# An antibody meets the arginines of a beta helix

An arginine on a surface loop of the target has both antibody chains gathered around it, hydrogen bonding to it and lying against it. Other arginines stand nearby, giving the site plenty of positive charge. The target is a right-handed beta helix domain-containing protein from Actinomycetes, and the sequence shown may be just one domain of it.

Target: MTVRTGSFAGGSIQVVQGGSARVIRSEITHDILFDENNGAISASRNEIGGNLQAFQNTGGVSISRNVIDGNLQCKENVPAPTGGGNIVQGEKEDQCENL

Starting antibody Fv: VH: QVQLVQSGAEVKKPGASVKVSCKASGYGSIILFVSWVRQAPGQGLEWMGVINIDGDADYAQKLQGRVTMTTDTSTSTAYMELRSLRSDDTAVYYCARDTWKGFDVWGQGTTVTVSS VL: DIQMTQSPSSLSASVGDRVTITCRASEDIDYNLSWYQQKPGKAPKLLIYAADKLQTGVPSRFSGSGSGTDFTLTISSLQPEDFATYYCQQLYDDYTFGQGTKLEIK

Predicted complex (target, then binder):
Amino acid sequence: MTVRTGSFAGGSIQVVQGGSARVIRSEITHDILFDENNGAISASRNEIGGNLQAFQNTGGVSISRNVIDGNLQCKENVPAPTGGGNIVQGEKEDQCENL
Amino acid sequence: QVQLVQSGAEVKKPGASVKVSCKASGYGSIILFVSWVRQAPGQGLEWMGVINIDGDADYAQKLQGRVTMTTDTSTSTAYMELRSLRSDDTAVYYCARDTWKGFDVWGQGTTVTVSS
Amino acid sequence: DIQMTQSPSSLSASVGDRVTITCRASEDIDYNLSWYQQKPGKAPKLLIYAADKLQTGVPSRFSGSGSGTDFTLTISSLQPEDFATYYCQQLYDDYTFGQGTKLEIK
Repeated sequence: MTVRTGSFAGGSIQVVQGGSARVIRSEITHDILFDENNGAISASRNEIGGNLQAFQNTGGVSISRNVIDGNLQCKENVPAPTGGGNIVQGEKEDQCENL
Repeated sequence: QVQLVQSGAEVKKPGASVKVSCKASGYGSIILFVSWVRQAPGQGLEWMGVINIDGDADYAQKLQGRVTMTTDTSTSTAYMELRSLRSDDTAVYYCARDTWKGFDVWGQGTTVTVSS
Repeated sequence: DIQMTQSPSSLSASVGDRVTITCRASEDIDYNLSWYQQKPGKAPKLLIYAADKLQTGVPSRFSGSGSGTDFTLTISSLQPEDFATYYCQQLYDDYTFGQGTKLEIK
């Protein structure tokens, strides 16, 4: 799944039990969820009004330079997520505490 | 509405360092990402690196080891320091507000001349 | 590094002409491309973002198109104030600028 650069989502984006996903330079009013995906996941330079969540993904997760009004939550991803430079108003949690 | 005001021109000798400041002002002047770009005389634009409001910076690979970017949130000021200057570092140095659209607000530029 | 190649390097055109400038990326950058205008002695100005979206305050005679590796900036009816150098910038991974296209008005 690829969200076109410069997109606006008035709700949440959910990618569950899928392959790859890419969300780049987009505005999301609520949450982004990546759950149980087996392809490459990337989210970069987005403005997210809620949380960014990555759970149980197995294809690699990259999370960089997003602006997140809620929390950045990452659990049980193998390999562990990579990236950095995110601005998070809430908490950077678990596997993503240093991103 | 946001303005970026940079420090004045500098003349340096090879081997020295230069530190350029970039102060944000205007209503709503909190800037989350600042990028630095330089332009040698008669040449194009070269991206140097980006720093976020938390002080996390990424540098262009060509400049790794010679550049340091910092922020001071209490004064809304970003800094770029370039060390071990060479004559080919002579350029106008710009700071820019770095958004997902690109660089939508630019400083006026700071001319740095490196000559022996 | 993703390299950006602009074409042409320079051109001359008359007021009222339709002008087209192209930019090619060395790899697929999707829509992650911006266009800037720079007048002599001034900082660049953002014109187009996300390949085809017009920045606020930019005249509607400017437009952008393309995706992937091939991008175009078009000025539909050239005005005297459009004399400038134009740069593309990829924003997919770090940032790389094209080498610039100098537009001279006859």

Binder residues are marked HC (heavy chain) or LC (light chain) and numbered sequentially along each chain. All structures and binding effects here are inferred by computation rather than observed.

That central arginine is the target's R25. At the start, the HC also reaches target R45, R65 and I87, while the LC covers R4, T5, R22 and I24. Each trial mutates the best design so far and is compared with it.

## Trial 1: LC Y95->D

LC Y95->D, in CDR-L3, ranks worse than the starting design. The tyrosine hydrogen bonds to target R25 and R45, and the aspartate forms salt bridges with the same pair. However, R45 loses its contact with HC F33 and its hydrogen bond to the HC D98 backbone. The new charge pairing apparently cannot make up for disturbing an arginine that already has partners. The tyrosine stays.

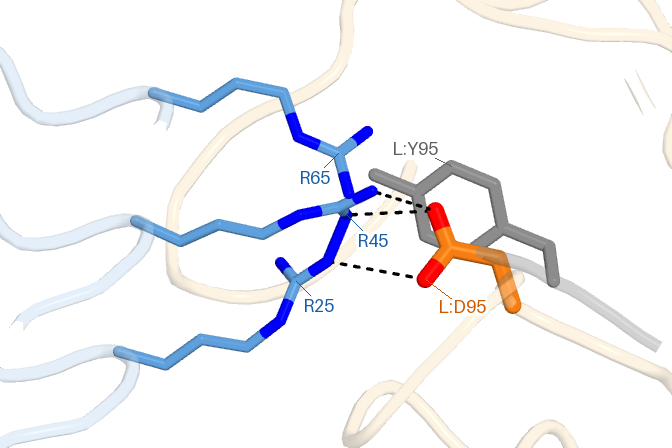
LC Y95->D near target R25, R45 and R65, with the old side chain gray, the new one orange and target residues blue. These views use one predicted model apiece and draw its polar contacts as dashes; some don't hold up in repeat predictions, and the text doesn't count them.

## Trial 2: HC D56->N

HC D56->N, in CDR-H2, scores about level with the starting design. Both side chains rest against target G85, although LC Y92 loses some contact with target R22. Asparagine keeps the shape of aspartate without its charge, so charge seems to matter little here. The mutation is not carried forward.

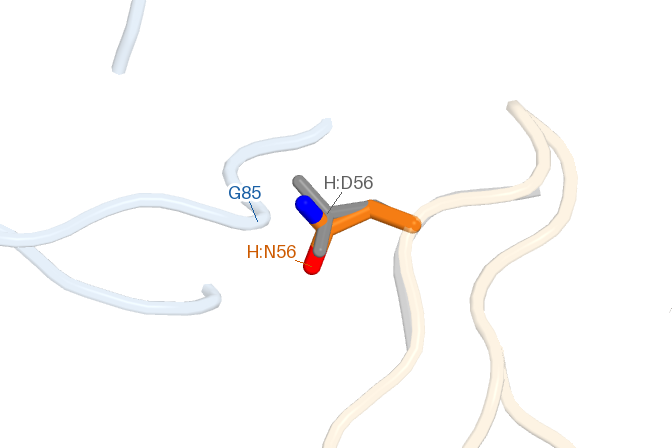
HC D56->N beside target G85.

## Trial 3: LC N32->A/L91->G

LC N32->A/L91->G is predicted to improve binding and becomes the best design so far. In CDR-L1, alanine gives up the asparagine's hydrogen bond to target T5 and only grazes T5 and R25. In CDR-L3, glycine drops the leucine's packing against R25 but keeps the backbone hydrogen bond to it.

LC D30 now hydrogen bonds to T5 and LC Y95 settles against R25, while HC F33 loses touch with R45. Smaller side chains may let their neighbors fit more closely, though neither mutation can take the credit alone.

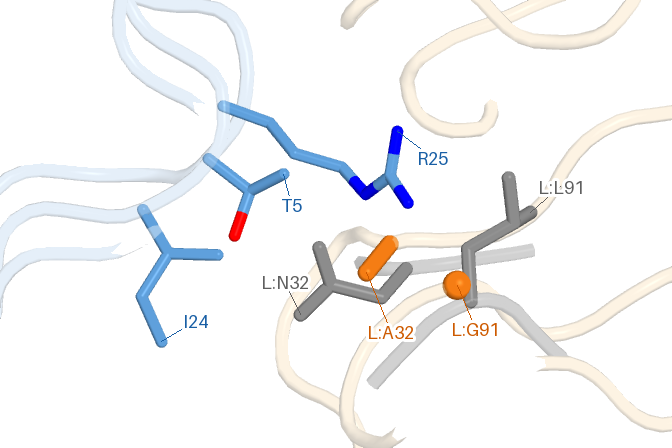
LC N32->A/L91->G with target T5, I24 and R25.

## Trial 4: HC D56->T

HC D56->T is predicted to bind worse than the best design so far. Unlike aspartate, threonine keeps no lasting hold on target G85. HC I53 also loses target I87, and the hydrogen bonds from HC D98 to R45 and from HC W100 to E27 disappear. Since neutral asparagine was tolerated, threonine's branched shape is a likelier cause than the missing charge. Aspartate remains.

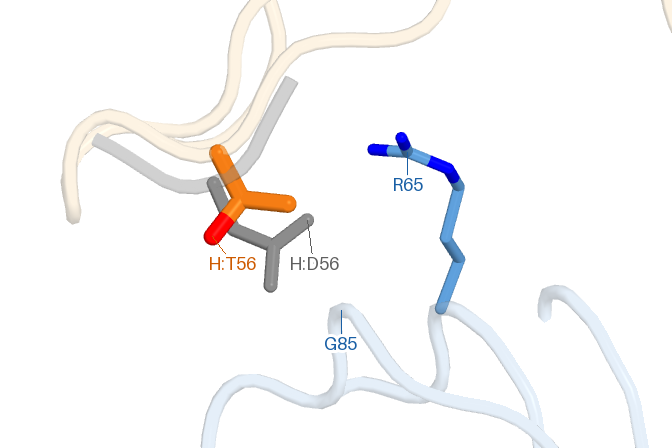
HC D56->T near target R65 and G85.

## Trial 5: HC N52->I

HC N52->I, also in CDR-H2, scores below the best design so far and is dropped. Asparagine hydrogen bonds to the backbone of target G85 and lies against I87. Isoleucine touches R65, V67 and I87, but it cannot make that bond.

The antibody sits differently as well: HC L32 and F33 leave I87, F33 trades R65 for R45, and L32 reaches E47. The asparagine's hydrogen bond may help keep this end of the interface aligned.

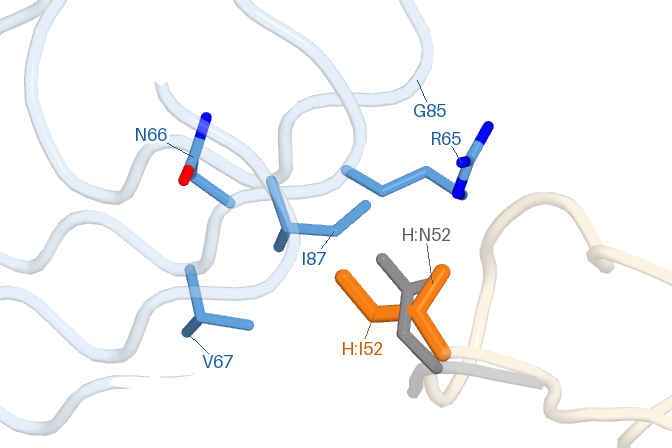
HC N52->I with target R65, V67, G85 and I87, showing the old binder overlaid on the new pose.

## Trial 6: LC Y31->H

LC Y31->H, in CDR-L1, is predicted to stabilize the complex and is carried forward. Tyrosine leans on target R4. Histidine instead lies against G6 and S7, hydrogen bonding to S26 and to the backbone of I24 and R25.

Its compact ring can both donate and accept hydrogen bonds, which plausibly suits the exposed polar groups between these loops. The gain comes despite HC W100 losing its bond to target E27 and LC K53 leaving G6.

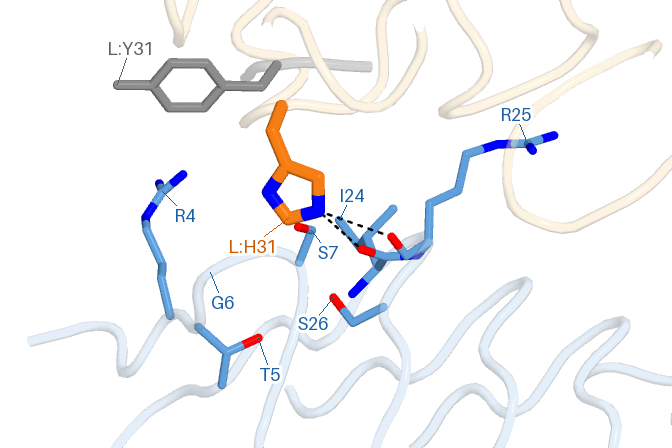
LC Y31->H among target R4, T5, G6, S7, I24, R25 and S26.

## Trial 7: LC D30->E/A32->G

LC D30->E/A32->G ranks worse and is set aside. In the best design so far, LC D30 forms salt bridges with target R4 and R22. The longer glutamate loses these, lying along R4 and hydrogen bonding to T5. Glycine, meanwhile, removes the methyl group that LC A32 now rests against R25. A misplaced charge, lost packing or both could be responsible.

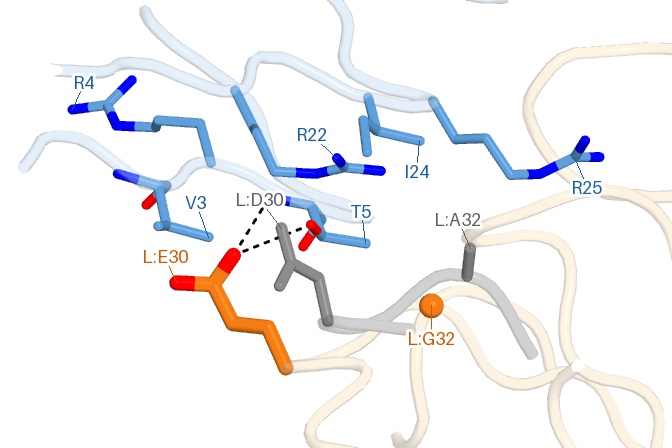
LC D30->E/A32->G near target R4, T5, R22, I24 and R25.

## Trial 8: LC I29->K

With LC I29->K, in CDR-L1, the antibody is predicted to bind better, giving a new best design so far. Both isoleucine and lysine only brush target R22, so direct contacts do not explain the gain.

The differences lie nearby. LC D30 comes against target I24, and LC Y92 exchanges its hydrogen bond to R22 for one to S42 while also touching S44. The lysine may act indirectly, by changing how the LC loops sit.

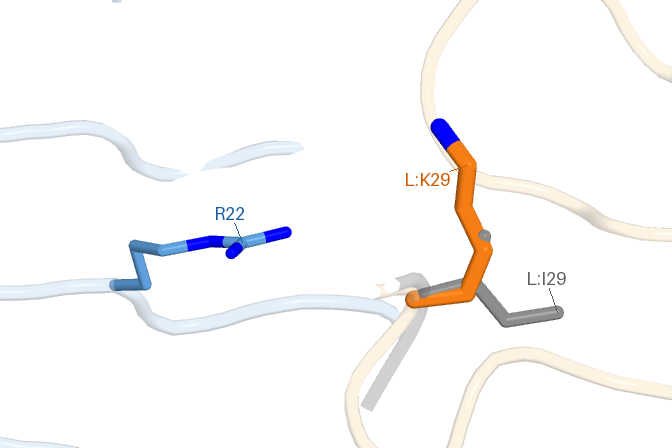
LC I29->K beside target R22.

## Trial 9: LC G91->M

LC G91->M is predicted to impair binding severely, so glycine stays. Methionine retains the backbone hydrogen bond to target R25 and adds side-chain packing there. But LC D28 loses its salt bridge with R4 and its backbone bond to R22, while HC W100 gives up S26 and touches G6. Together with the earlier replacement of leucine, this suggests that bulk at LC 91 crowds the surrounding loops.

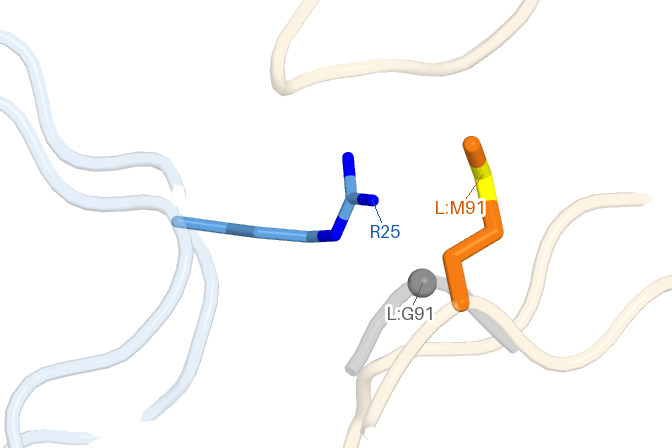
LC G91->M beside target R25.

## Trial 10: LC H31->Y

LC H31->Y, a return to the original residue, scores far below the best design so far. The histidine's hydrogen bonds to target I24, R25 and S26 vanish, and tyrosine makes only glancing contact with T5. LC D28 again lets go of R4 and R22. The larger ring seems unable to take the same place between the loops, and histidine is retained.

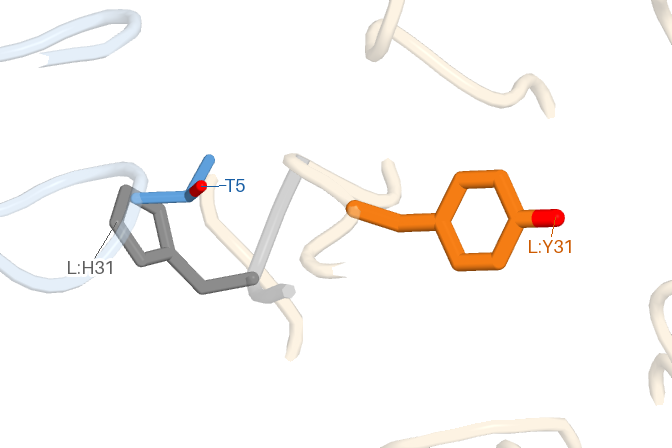
LC H31->Y near target T5, with the old binder overlaid on the new pose.

## Trial 11: HC F33->L/G102->L

HC F33->L/G102->L ranks far worse and is discarded. Before the change, F33 in CDR-H1 lies against target R45, R65 and I87, and G102 in CDR-H3 just skims R25. The variant cannot be placed reliably on the target, so its contacts are unknown. Losing an aromatic face suited to arginines could hurt, as could adding bulk near R25, but the effects cannot be separated.

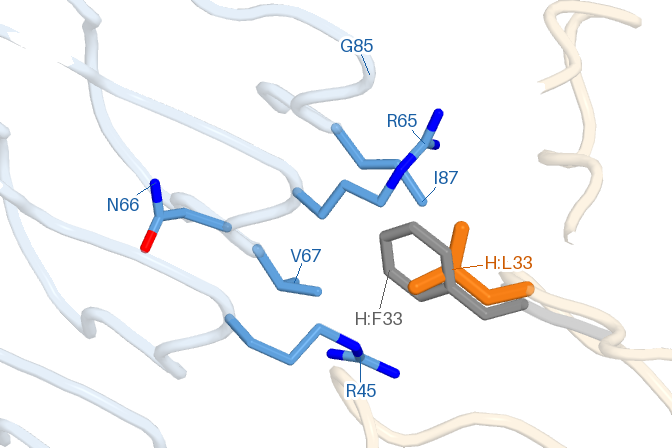
HC F33->L near target R45, R65, V67, G85 and I87, with the variant overlaid on the earlier design's pose.

## Trial 12: LC Y95->L

LC Y95->L is predicted to destabilize the complex greatly. Tyrosine lies against target R25, whereas leucine contacts R45. As with aspartate here, R45 loses both HC F33 and its bond to the HC D98 backbone. An acidic and an aliphatic replacement cause the same disruption, suggesting that the tyrosine helps organize these arginines. It stays in place.

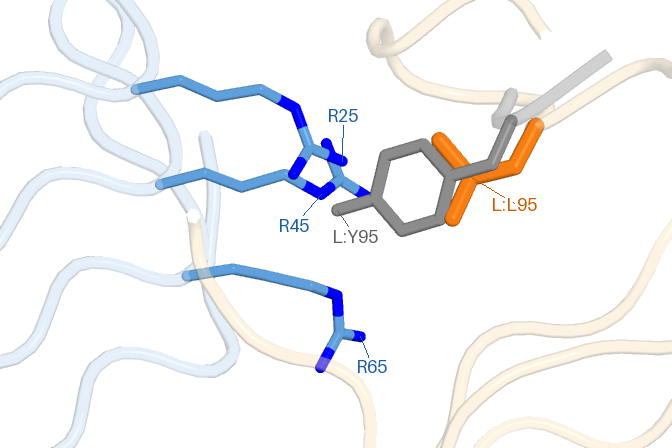
LC Y95->L with target R25, R45 and R65.

## Trial 13: HC N52->D

HC N52->D scores far below the best design so far and is not kept. No dependable binding geometry emerges, so the fate of the asparagine's contacts with target G85 and I87 is uncertain. Aspartate has nearly the same shape but, like isoleucine, lacks a side-chain hydrogen bond donor. If the partner is the carbonyl oxygen of G85, a negative charge would be especially unwelcome.

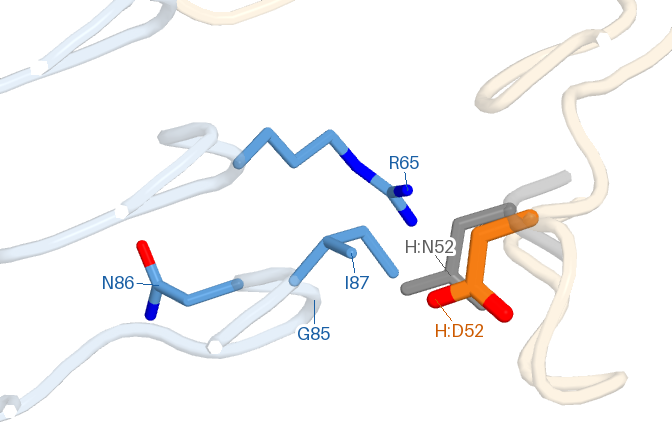
HC N52->D near target R65, G85, N86 and I87.

## Trial 14: LC Y92->F

LC Y92->F, in CDR-L3, is predicted to impair binding. Tyrosine spans target R22, I24 and S44 and hydrogen bonds to S42. Phenylalanine retains only I24, and LC D28 loses R4 and R22. The hydroxyl appears to hold the ring across these strands, so tyrosine is kept.

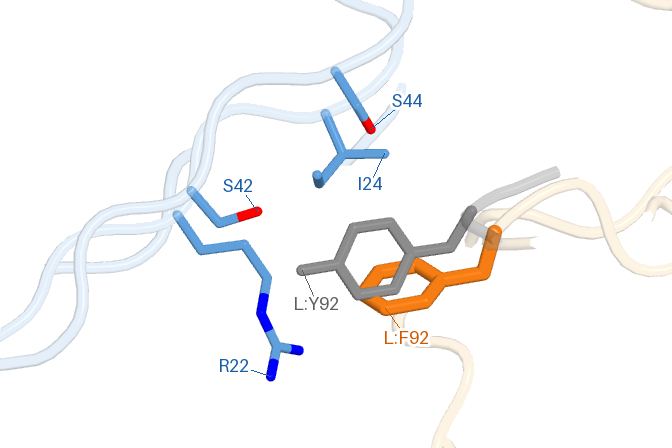
LC Y92->F with target R22, I24, S42 and S44.

## Trial 15: LC H31->Q

LC H31->Q ranks worse than the best design so far, which stands. Glutamine hydrogen bonds to target R4 and, through its backbone, to T5, abandoning the histidine's bonds to I24, R25 and S26. LC D28's links to R4 and R22 go too. A flexible side chain that donates and accepts hydrogen bonds apparently cannot stand in for the ring.

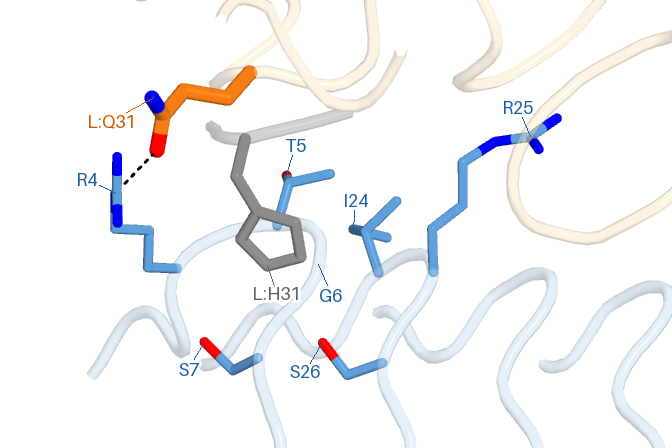
LC H31->Q among target R4, T5, G6, S7, I24, R25 and S26.

## Trial 16: LC H31->S

LC H31->S is predicted to bind worse and is not adopted. Serine makes only faint contact with target T5 and R25. The LC K29 backbone gains a hydrogen bond to R22, but LC Y92 loses its bond to S42. Serine is probably too short to bridge the loops as histidine does.

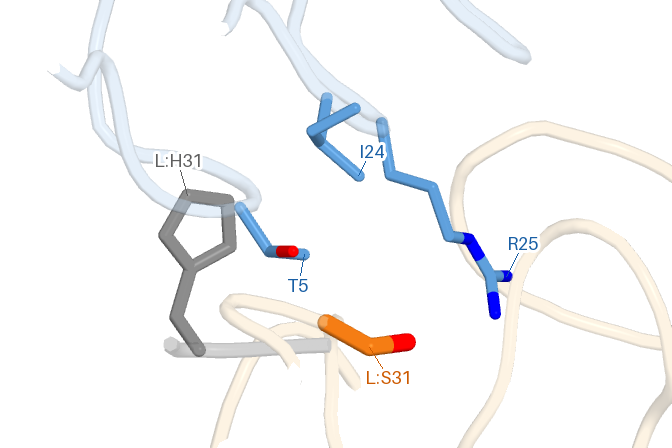
LC H31->S near target T5, I24 and R25, with the old binder overlaid on the new pose.

## The final design

The overall best design comes from trial 8 and carries LC I29->K/Y31->H/N32->A/L91->G, with the HC unchanged. It ranks far better than the start, and its interface is predicted with confidence.

Final sequence: VH: QVQLVQSGAEVKKPGASVKVSCKASGYGSIILFVSWVRQAPGQGLEWMGVINIDGDADYAQKLQGRVTMTTDTSTSTAYMELRSLRSDDTAVYYCARDTWKGFDVWGQGTTVTVSS VL: DIQMTQSPSSLSASVGDRVTITCRASEDKDHALSWYQQKPGKAPKLLIYAADKLQTGVPSRFSGSGSGTDFTLTISSLQPEDFATYYCQQGYDDYTFGQGTKLEIK

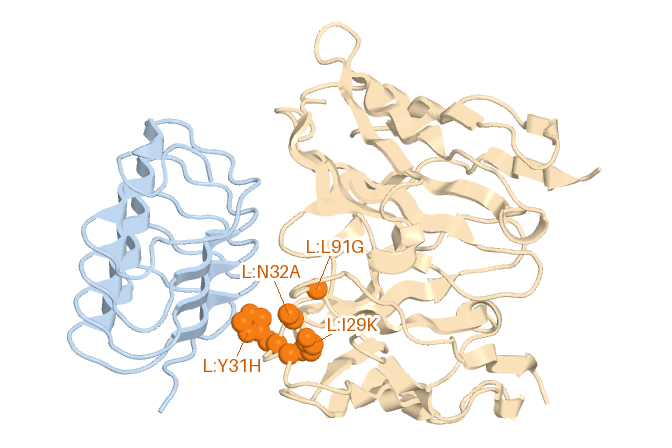
The final complex, with the target pale blue, the binder pale orange and side chains that differ from the start as orange spheres.

## What this target wants

Around target R25, the predictions favor backbone hydrogen bonds from LC G91, HC T99 and HC W100, with the rings of HC W100 and LC Y95 alongside. They favor keeping LC 91 small, in a design that also has alanine at LC 32. Histidine at LC 31 outranks tyrosine, glutamine and serine, and LC 92 does better with its tyrosine hydroxyl reaching target S42. Lysine is preferred to isoleucine at LC 29, probably for indirect reasons.

In the best model, LC D28 and D30 pair with target R4, D30 also with R22, and HC D98 with R25 and R45. Toward target G85 and I87, HC F33 supplies aromatic packing, while the predictions favor asparagine at HC 52 and either aspartate or asparagine at HC 56.

They argue against bulk at LC 91, against trading LC Y95 for an acid or leucine, against threonine at HC 56 and against removing the donor at HC 52. Even on this arginine-rich surface, an added negative charge is not enough: the favored side chains are those that fit while leaving their neighbors' contacts largely intact.